# Nanobody changes against a Chryseobacterium exonuclease domain-containing protein

Target, an exonuclease domain-containing protein from the Chryseobacterium group: MDFCAIDFETATHERHSACELGICVVENSQIVSTKTWLIKPPSFPYFNQRNIDVHGILPNDVKDAPTFDEIWYEVQEMMYGNLMIAHNASFDAGVLRSCLDYYGMFKPNLNYLCSIQVAKNPGIIFLNMV

Starting nanobody, numbered sequentially along the chain: QVQLVESGGGLVQAGGSLRLSCAASGIFVFFFRMAWYRQDPGKQRALVARITSSGITNYDDSVKGRFTISRDNAKNTVHLQMNSLKPEDTAVYYCNAIRGKPKENYWGQGTQVTVSS

This is the structural model for those sequences.
């Protein structure tokens, strides 16, 4: 099974506060490519302690990181044409949409499947962002 | 279902080395903050080393320069290279995987490390 798995980490409760994005490309049930971006969120230097406690990313880790708009085209290249799977598709889709809105960027049509929904229901739930 | 299975523990002389491994199934370690904890009898588990999903590491002061945490995404494993071992490193070591959306926290069963003088 071939897909592209994604996951965002956020600095605050704000959906546009992405501080990390991970992408992993899976072919025949094997990871064949991985890429991680640290991201300087708009809230920098402010991070919620509860978020830090979960993901371990500190403000100092992202002080020199690019902003989301600076990484978006590289991210989009990895996502393009792939079946996208997210552990919590509503969260990750929401973060992506909010980041694109924050920077005034065009929102592409991406297909998502939620791994949580797949685990609870054997049927695959197809999520369209457009 | 998620499983974390530790291996590589055992008995070693002071000054020696061990390499602990944690094999994960049901998750991709790439997307988790992974950690090694230790537990002494009658105490709560204490952080030894952690690695974030982006590869940022953090160590307890007592093990800095001697222990190295690493992740192998292709094998879906996490490792703890333990060098210059001391008798006070004797403990049960646990692999931990955590993420926050939704909150997920998984533990392995532990592996015993014993360092003789």
């Amino acid at each position: 099974m071939d897909f592209c798995a994604i996951d965002f980490e956020t600095a605050t409760h704000e959906r546009h506060s992405a501080c990390e994005l991970g992408i992993c490309v899976v072919e025949n049930s094997q990871i064949v490519s991985t890429k991680t971006w640290l991201i300087k969120p708009p809230s920098f230097p402010y991070f919620n302690q509860r978020n830090i406690d979960v993901h371990g990313i500190l403000p100092n880790d992202v002080k020199d990181a690019p902003t989301f708009d600076e990484i978006w085209y590289e991210v989009q290249e990895m996502m393009y044409g792939n079946l996208m799977i997210a552990h919590n598709a509503s969260f990750d889709a929401g973060v992506l949409r909010s980041c694109l809105d924050y920077y005034g960027m065009f929102k592409p049509n991406l297909n998502y499947l939620c791994s949580i929904q797949v685990a609870k229901n054997p049927g695959i739930i197809f999520l369209n962002m457009v | 279902q998620v499983q974390l299975v530790e291996s590589g523990g055992g008995l070693v002389q002071a000054g020696g080395s061990l390499r602990l491994s944690c094999a994960a199934s049901g998750i991709f370690v790439f997307f988790f903050r992974m950690a090694w904890y230790r537990q002494d009898p009658g105490k709560q588990r204490a952080l030894v080393a952690r690695i974030t999903s982006s590869g940022i590491t953090n160590y307890d002061d007592s093990v800095k320069g001697r222990f190295t945490i690493s992740r192998d995404n292709a094998k879906n494993t996490v490792h703890l290279q333990m060098n210059s071992l001391k008798p006070e490193d004797t403990a049960v070591y646990y692999c931990n995987a955590i993420r926050g959306k939704p909150k997920e926290n998984y533990w392995g069963q532990g592996t015993q490390v014993t360092v003789s003088s």

Every structure and outcome here is a computed prediction, not a laboratory measurement.

## The three binding loops

Round 1. How does F28W + S53R + G100K + P102Y alter binding to the target?

Prediction: It boosts binding greatly, and this becomes the working design. In CDR1, the larger Trp28 keeps the target's Val26 and Ile31 and also reaches its Phe3, Met129 and Val130. In CDR2, Ser53 only hydrogen-bonded to target Glu20, whereas the positive Arg53 forms salt bridges with both Asp7 and Glu20. In CDR3, Lys100 hydrogen-bonds to the target's Asp53 backbone, and Tyr102 adds target Asn88 to the existing His87 contact. The pose shifts, and no single change can take the credit.

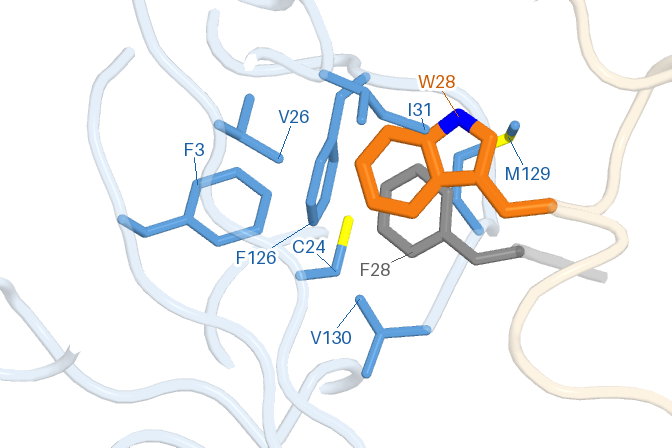
F28W, old side chain in gray and new in orange, with target residues in blue, including Phe3, Val26, Ile31, Met129 and Val130. In every panel, a dashed line is a polar contact in that particular model; the text counts only contacts that most of the models share.

Round 2. Can I order F31L + R53K + K100I without worrying about losing binding?

Prediction: No, binding likely drops sharply. The smaller Leu31 loses target Ala5 and Val130, and Ile100 gives up the hydrogen bond to the target's Asp53 backbone. Lys53 still pairs with the target's acids but loses the Asp7 backbone bond and Gly22 contact, suggesting that charge is only part of what arginine offers.

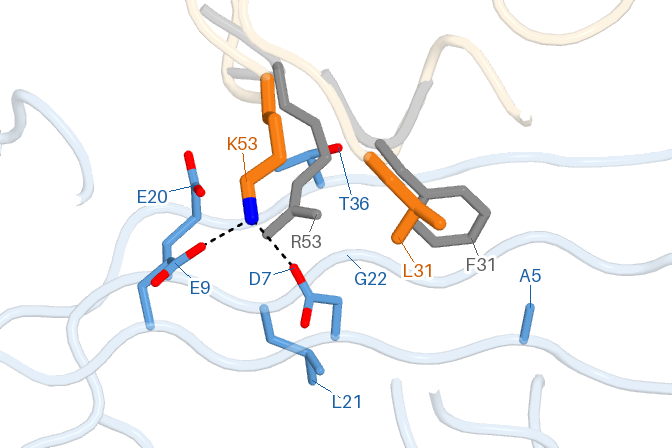
R53K and F31L with target Ala5, Asp7, Glu9, Glu20 and Gly22.

## Around the target's His55 and His87

Round 3. What effect does R33I have on affinity?

Prediction: Affinity increases greatly, and the change joins the working design. In CDR1, Arg33 only grazed target His55 and Gly56, while Ile33 rests against His55. Binder Arg53 also gains a salt bridge to target Glu9, and binder Ile56 reaches target Ile57. A compact nonpolar group probably suits this spot better than a long, charged one.

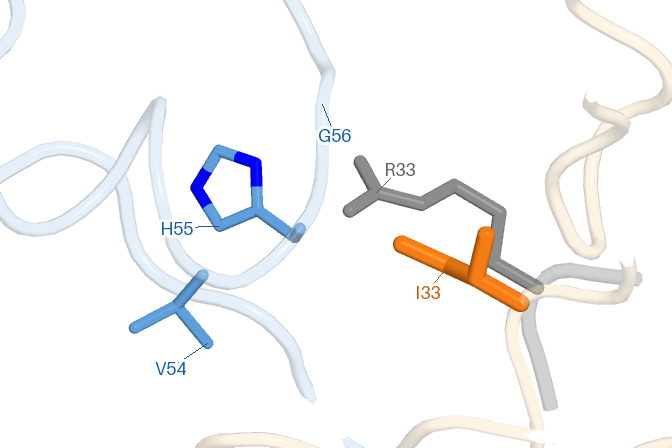
R33I beside target Val54, His55 and Gly56.

Round 4. Does F31P + I33V + I56Y + Y102F leave affinity intact?

Prediction: No, affinity drops steeply, and no reliable binding arrangement emerges. All these binder positions touched the target: Phe31 at Ala5, Asp7 and Val130, Ile33 at His55, Ile56 at Ile57 and Asp61, and Tyr102 at His87 and Asn88. Proline may also distort CDR1, but the causes cannot be separated.

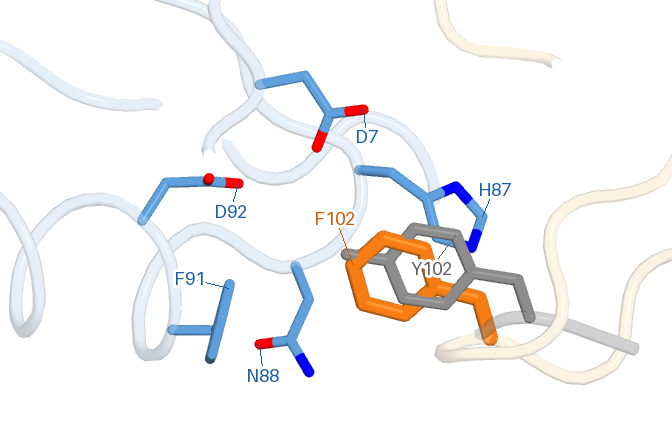
Y102F near target His87, Asn88 and Phe91.

## The target's acidic patch and nonpolar surface

Round 5. How does F32A + R53T + R99N + Y102I alter binding?

Prediction: It erodes binding severely. The neutral Thr53 trades arginine's salt bridges to target Asp7, Glu9 and Glu20 for a hydrogen bond to Glu20. Asn99 loses hydrogen bonds to target His87 and the Val130 backbone, and Ile102 has no stable partner. Binder position 32 makes no lasting contact either way. The pose moves, plausibly because its polar anchors are gone.

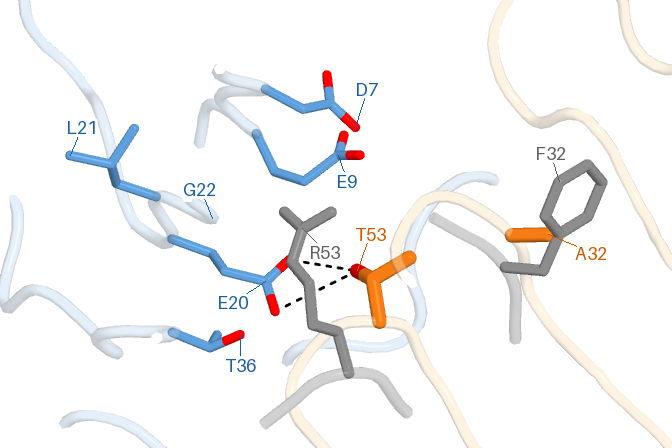
R53T and F32A with target Asp7, Glu9 and Glu20.

Round 6. Can I order W28F + I33R + R53S + Y102V and expect to keep binding?

Prediction: No, binding likely falls a long way, and the complex cannot be modelled with confidence. Binder positions 28, 33 and 53 revert to their starting residues, which made less contact with the target's nonpolar surface, His55 and acidic patch respectively. Valine also removes the ring that lay against target His87 and Asn88.

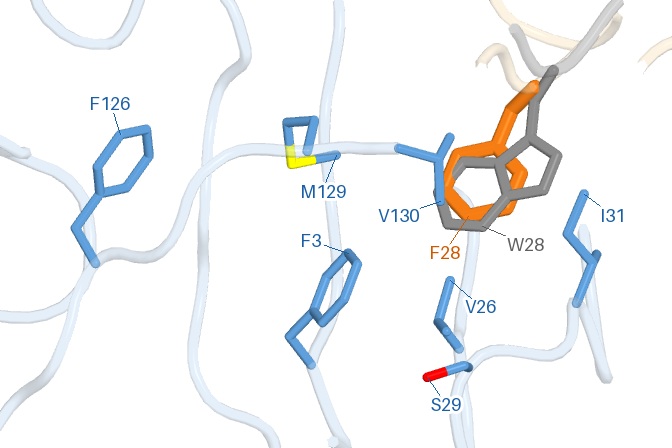
W28F among target Phe3, Val26, Ile31, Met129 and Val130.

## The rim of the interface

Round 7. What effect does G55E + I98D + E104L have on affinity?

Prediction: Affinity increases, and all three changes are carried into the working design. Binder positions 55 and 98 have no lasting target contact before or after, and position 104 only brushes target His87 with either side chain. Binder Arg99 exchanges its hydrogen bond to His87 for a salt bridge to target Asp7. The benefit may be indirect, since the changed residues' own contacts do not explain it.

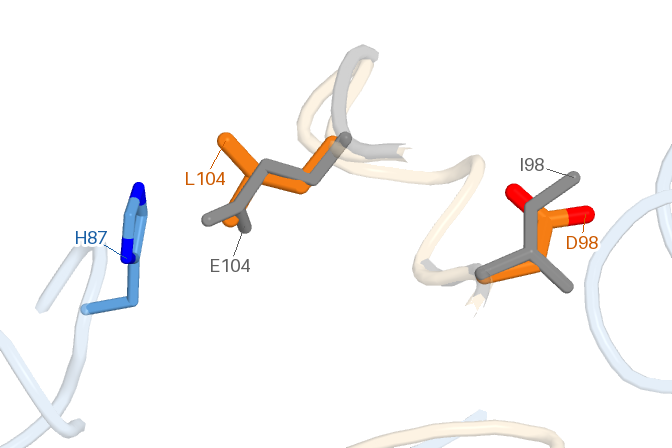
E104L and I98D with target His87.

## CDR1 and its partner loops

Round 8. Does I27L + F30K + I33E + R99M leave affinity intact?

Prediction: No, affinity drops sharply, with no dependable pose. Charges replace binder Phe30, which covered target Gly22, Ile23, Cys24 and Thr34, and binder Ile33, which met His55. Burying charges there is probably costly, and Met99 cannot form arginine's salt bridge to target Asp7. Binder Ile27 had been only marginally involved.

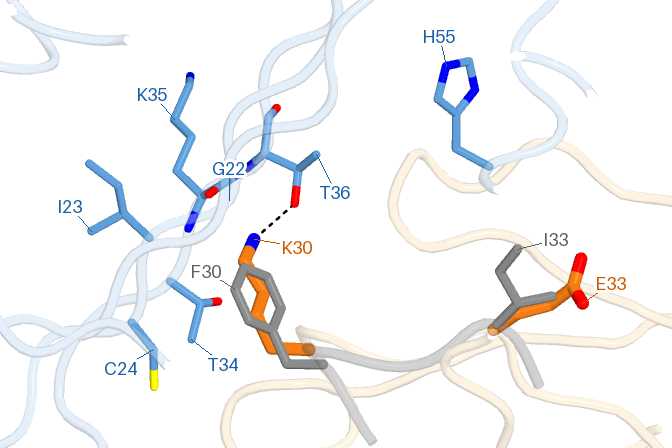
F30K and I33E with target Gly22, Ile23, Cys24, Thr34 and His55.

Round 9. How does W28I + V29I + N58K + R99K alter binding?

Prediction: It erodes binding, and the pose shifts. Ile28 touches target Ile31 and Phe126 but gives up Phe3, Val26, Met129 and Val130, so it seems too small to replace tryptophan. Lys99 bridges to target Asp7 and Glu9 but loses the Val130 backbone bond. Binder positions 29 and 58 remain without stable partners.

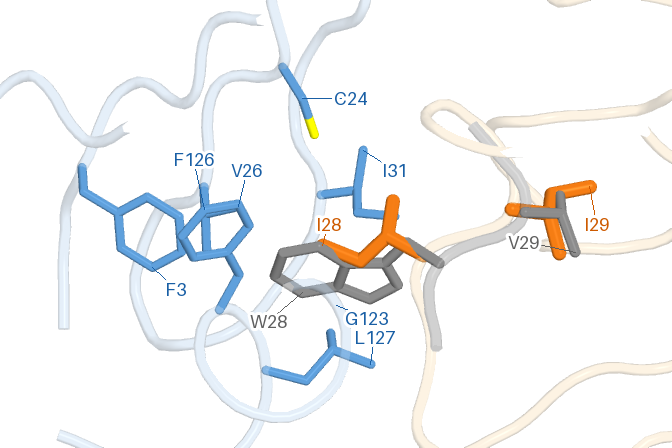
W28I and V29I with target Phe3, Val26, Ile31 and Phe126.

Round 10. Can I order F31H + T52V + R53Y without risking binding?

Prediction: No, binding likely drops heavily, and the nanobody finds no convincing placement. Tyr53 lacks the charge that paired with target Asp7, Glu9 and Glu20, while His31 is more polar than the ring that met target Ala5 and Val130. Either may matter more than replacing binder Thr52, which only skimmed target His55 and Gly56.

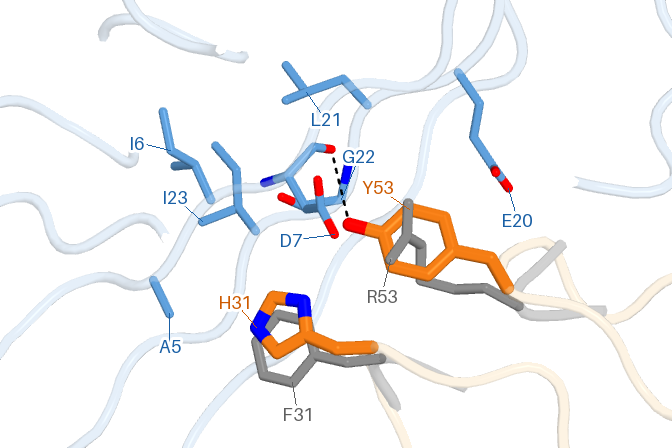
R53Y and F31H with target Ala5, Asp7, Glu20 and Gly22.

Round 11. What effect does F31E + T52D + I56P + R99Y have on affinity?

Prediction: Affinity decreases greatly, and the binding geometry is left uncertain. Glu31 brings a negative charge to a position that touched target Asp7, just as Tyr99 removes a positive partner for that acid. Repulsion is a plausible cause, though Asp52 adds further charge and Pro56 replaces the side chain that met target Ile57 and Asp61.

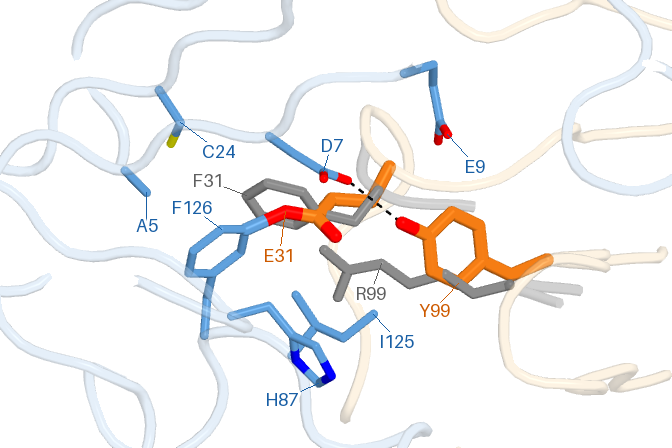
F31E and R99Y with target Ala5, Asp7, Glu9 and His87.

## CDR2 beside the target's Glu20

Round 12. Does G26P + I33K + T52L + S54D leave affinity intact?

Prediction: No, affinity drops markedly. Binder Ser54 hydrogen-bonded to target Glu20, whereas Asp54 sets a like charge beside it, which is probably unfavorable. Binder Arg53 also loses its bridge to target Glu9, and Pro26 has no lasting contact. Lys33 gains a bond to the target's Val54 backbone and Leu52 meets its Gly56, but these apparently do not compensate.

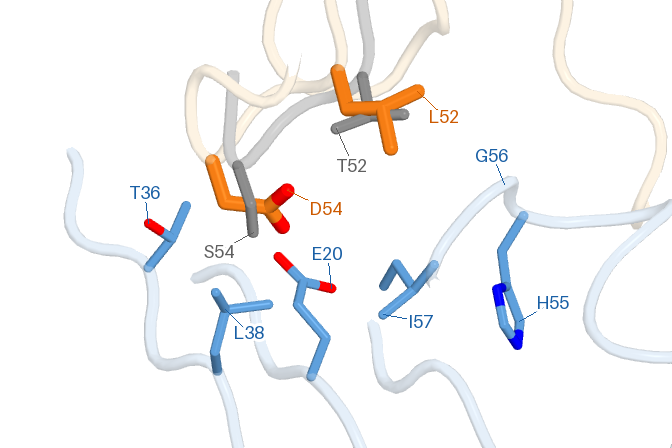
S54D and T52L with target Glu20, Leu38, His55 and Gly56.

Round 13. How does F31L + T52N + S54E + K100T alter binding?

Prediction: It erodes binding badly, leaving no trustworthy model of the complex. Glu54 again puts an acid where serine bonded to target Glu20. Leu31 and Thr100 shrink side chains that reached target Val130 and Val54 respectively, and Asn52 alters a marginal contact. Repulsion and lost packing may both contribute.

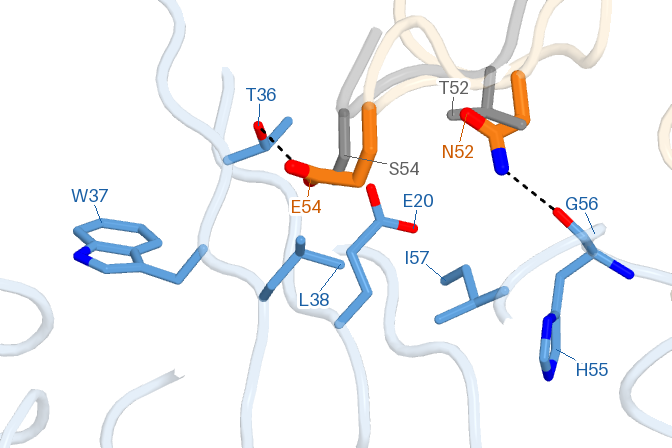
S54E and T52N with target Glu20, Leu38, His55 and Gly56.

## The side chains facing the target's histidines

Round 14. Can I order Y102F without worrying about losing binding?

Prediction: No, binding likely drops sharply. Phe102 still lies against target His87 and Asn88, and binder Phe31 even gains target Cys24, so the contacts do not account for the loss. Only the hydroxyl is removed, which suggests that it matters in this polar neighborhood.

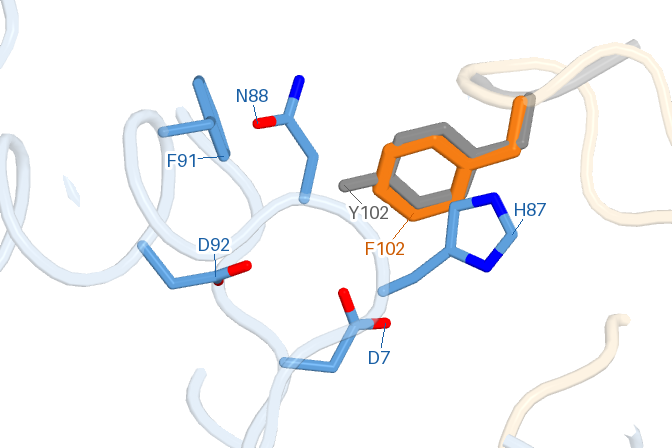
Y102F beside target Asp7, His87, Asn88 and Asp92.

Round 15. What effect does I33S have on affinity?

Prediction: Affinity decreases greatly. The small, polar Ser33 no longer holds against target His55, and binder Arg53 loses its bridge to target Glu9 and its packing against Glu20. Together with R33I, this suggests that position 33 needs nonpolar bulk, which may also help seat CDR2.

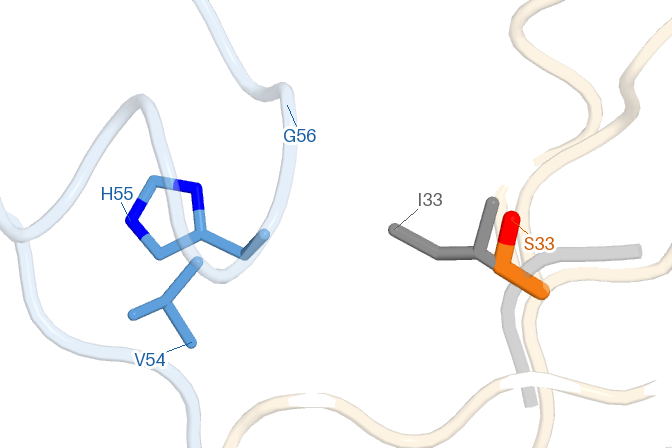
I33S beside target Val54, His55 and Gly56.

## The target strand from Gly22 to Cys24

Round 16. Does I27Y + F30L + R53K + S54I leave affinity intact?

Prediction: No, affinity drops steeply. Leu30 keeps the target's Gly22 to Cys24 stretch but loses Thr34, and Tyr27 finds no stable partner. Lys53 retains the salt bridges without the bond to the target's Asp7 backbone. Ile54 gains contact with target Ile57 and Asp61 but gives up the hydrogen bonds to Glu20, seemingly a poor trade.

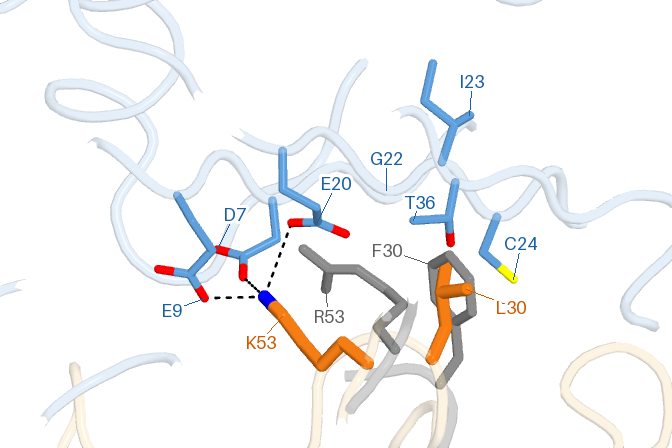
R53K and F30L with target Asp7, Glu9, Glu20, Gly22 and Cys24.

Round 17. How does I27Q + F30W + R99L + Y102L alter binding?

Prediction: It erodes binding severely. Gln27 gains hydrogen bonds to the target backbone at Ser29 and Ile31, and Trp30 extends to target Thr36. However, Leu99 loses target Asp7 and Val130, and Leu102 loses His87 and Asn88. The CDR3 losses probably outweigh those gains, and binder Phe31 also slips off target Ala5 and Val130.

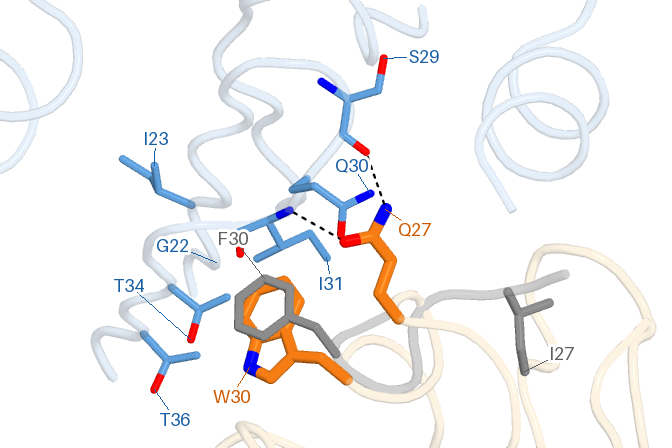
F30W and I27Q with target Gly22, Ser29, Ile31, Thr34 and Thr36.

## The complete interface

The best design is the working design from round 7, carrying F28W + R33I + S53R + G55E + I98D + G100K + P102Y + E104L. Its interface is confidently modelled, and it is predicted to bind far better than the starting nanobody.

Final sequence: QVQLVESGGGLVQAGGSLRLSCAASGIWVFFFIMAWYRQDPGKQRALVARITRSEITNYDDSVKGRFTISRDNAKNTVHLQMNSLKPEDTAVYYCNADRKKYKLNYWGQGTQVTVSS

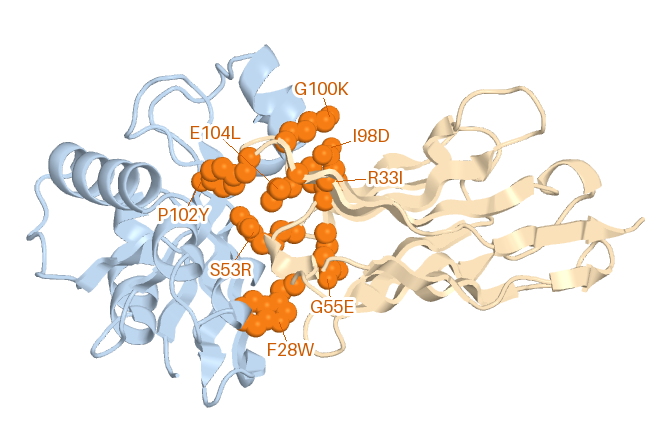
The final complex, with the target pale blue, the binder pale orange and side chains that differ from the start as orange spheres.

The predictions favor positive charge facing the target's Asp7, Glu9 and Glu20, supplied by binder Arg53, Arg99 and Lys101. Next to it they favor a small hydrogen-bonding residue, Ser54, against target Glu20. They also favor aromatic bulk in CDR1: Trp28 on the target's nonpolar surface around Val26 and Met129, Phe30 along Gly22 to Cys24, and Phe31 over Ala5 and Val130. Binder Ile56 and Lys100 add packing against target Ile57 and Val54 respectively.

The firmest preferences, each isolated by a single change, are isoleucine at binder position 33 against target His55 and tyrosine at 102 against target His87 and Asn88. The rest are inferred from combined changes. The predictions favor avoiding acids at binder positions 31 and 54, smaller or charged replacements for the CDR1 rings, arginine or serine at 33, and any loss of Arg53, Arg99 or the Tyr102 hydroxyl.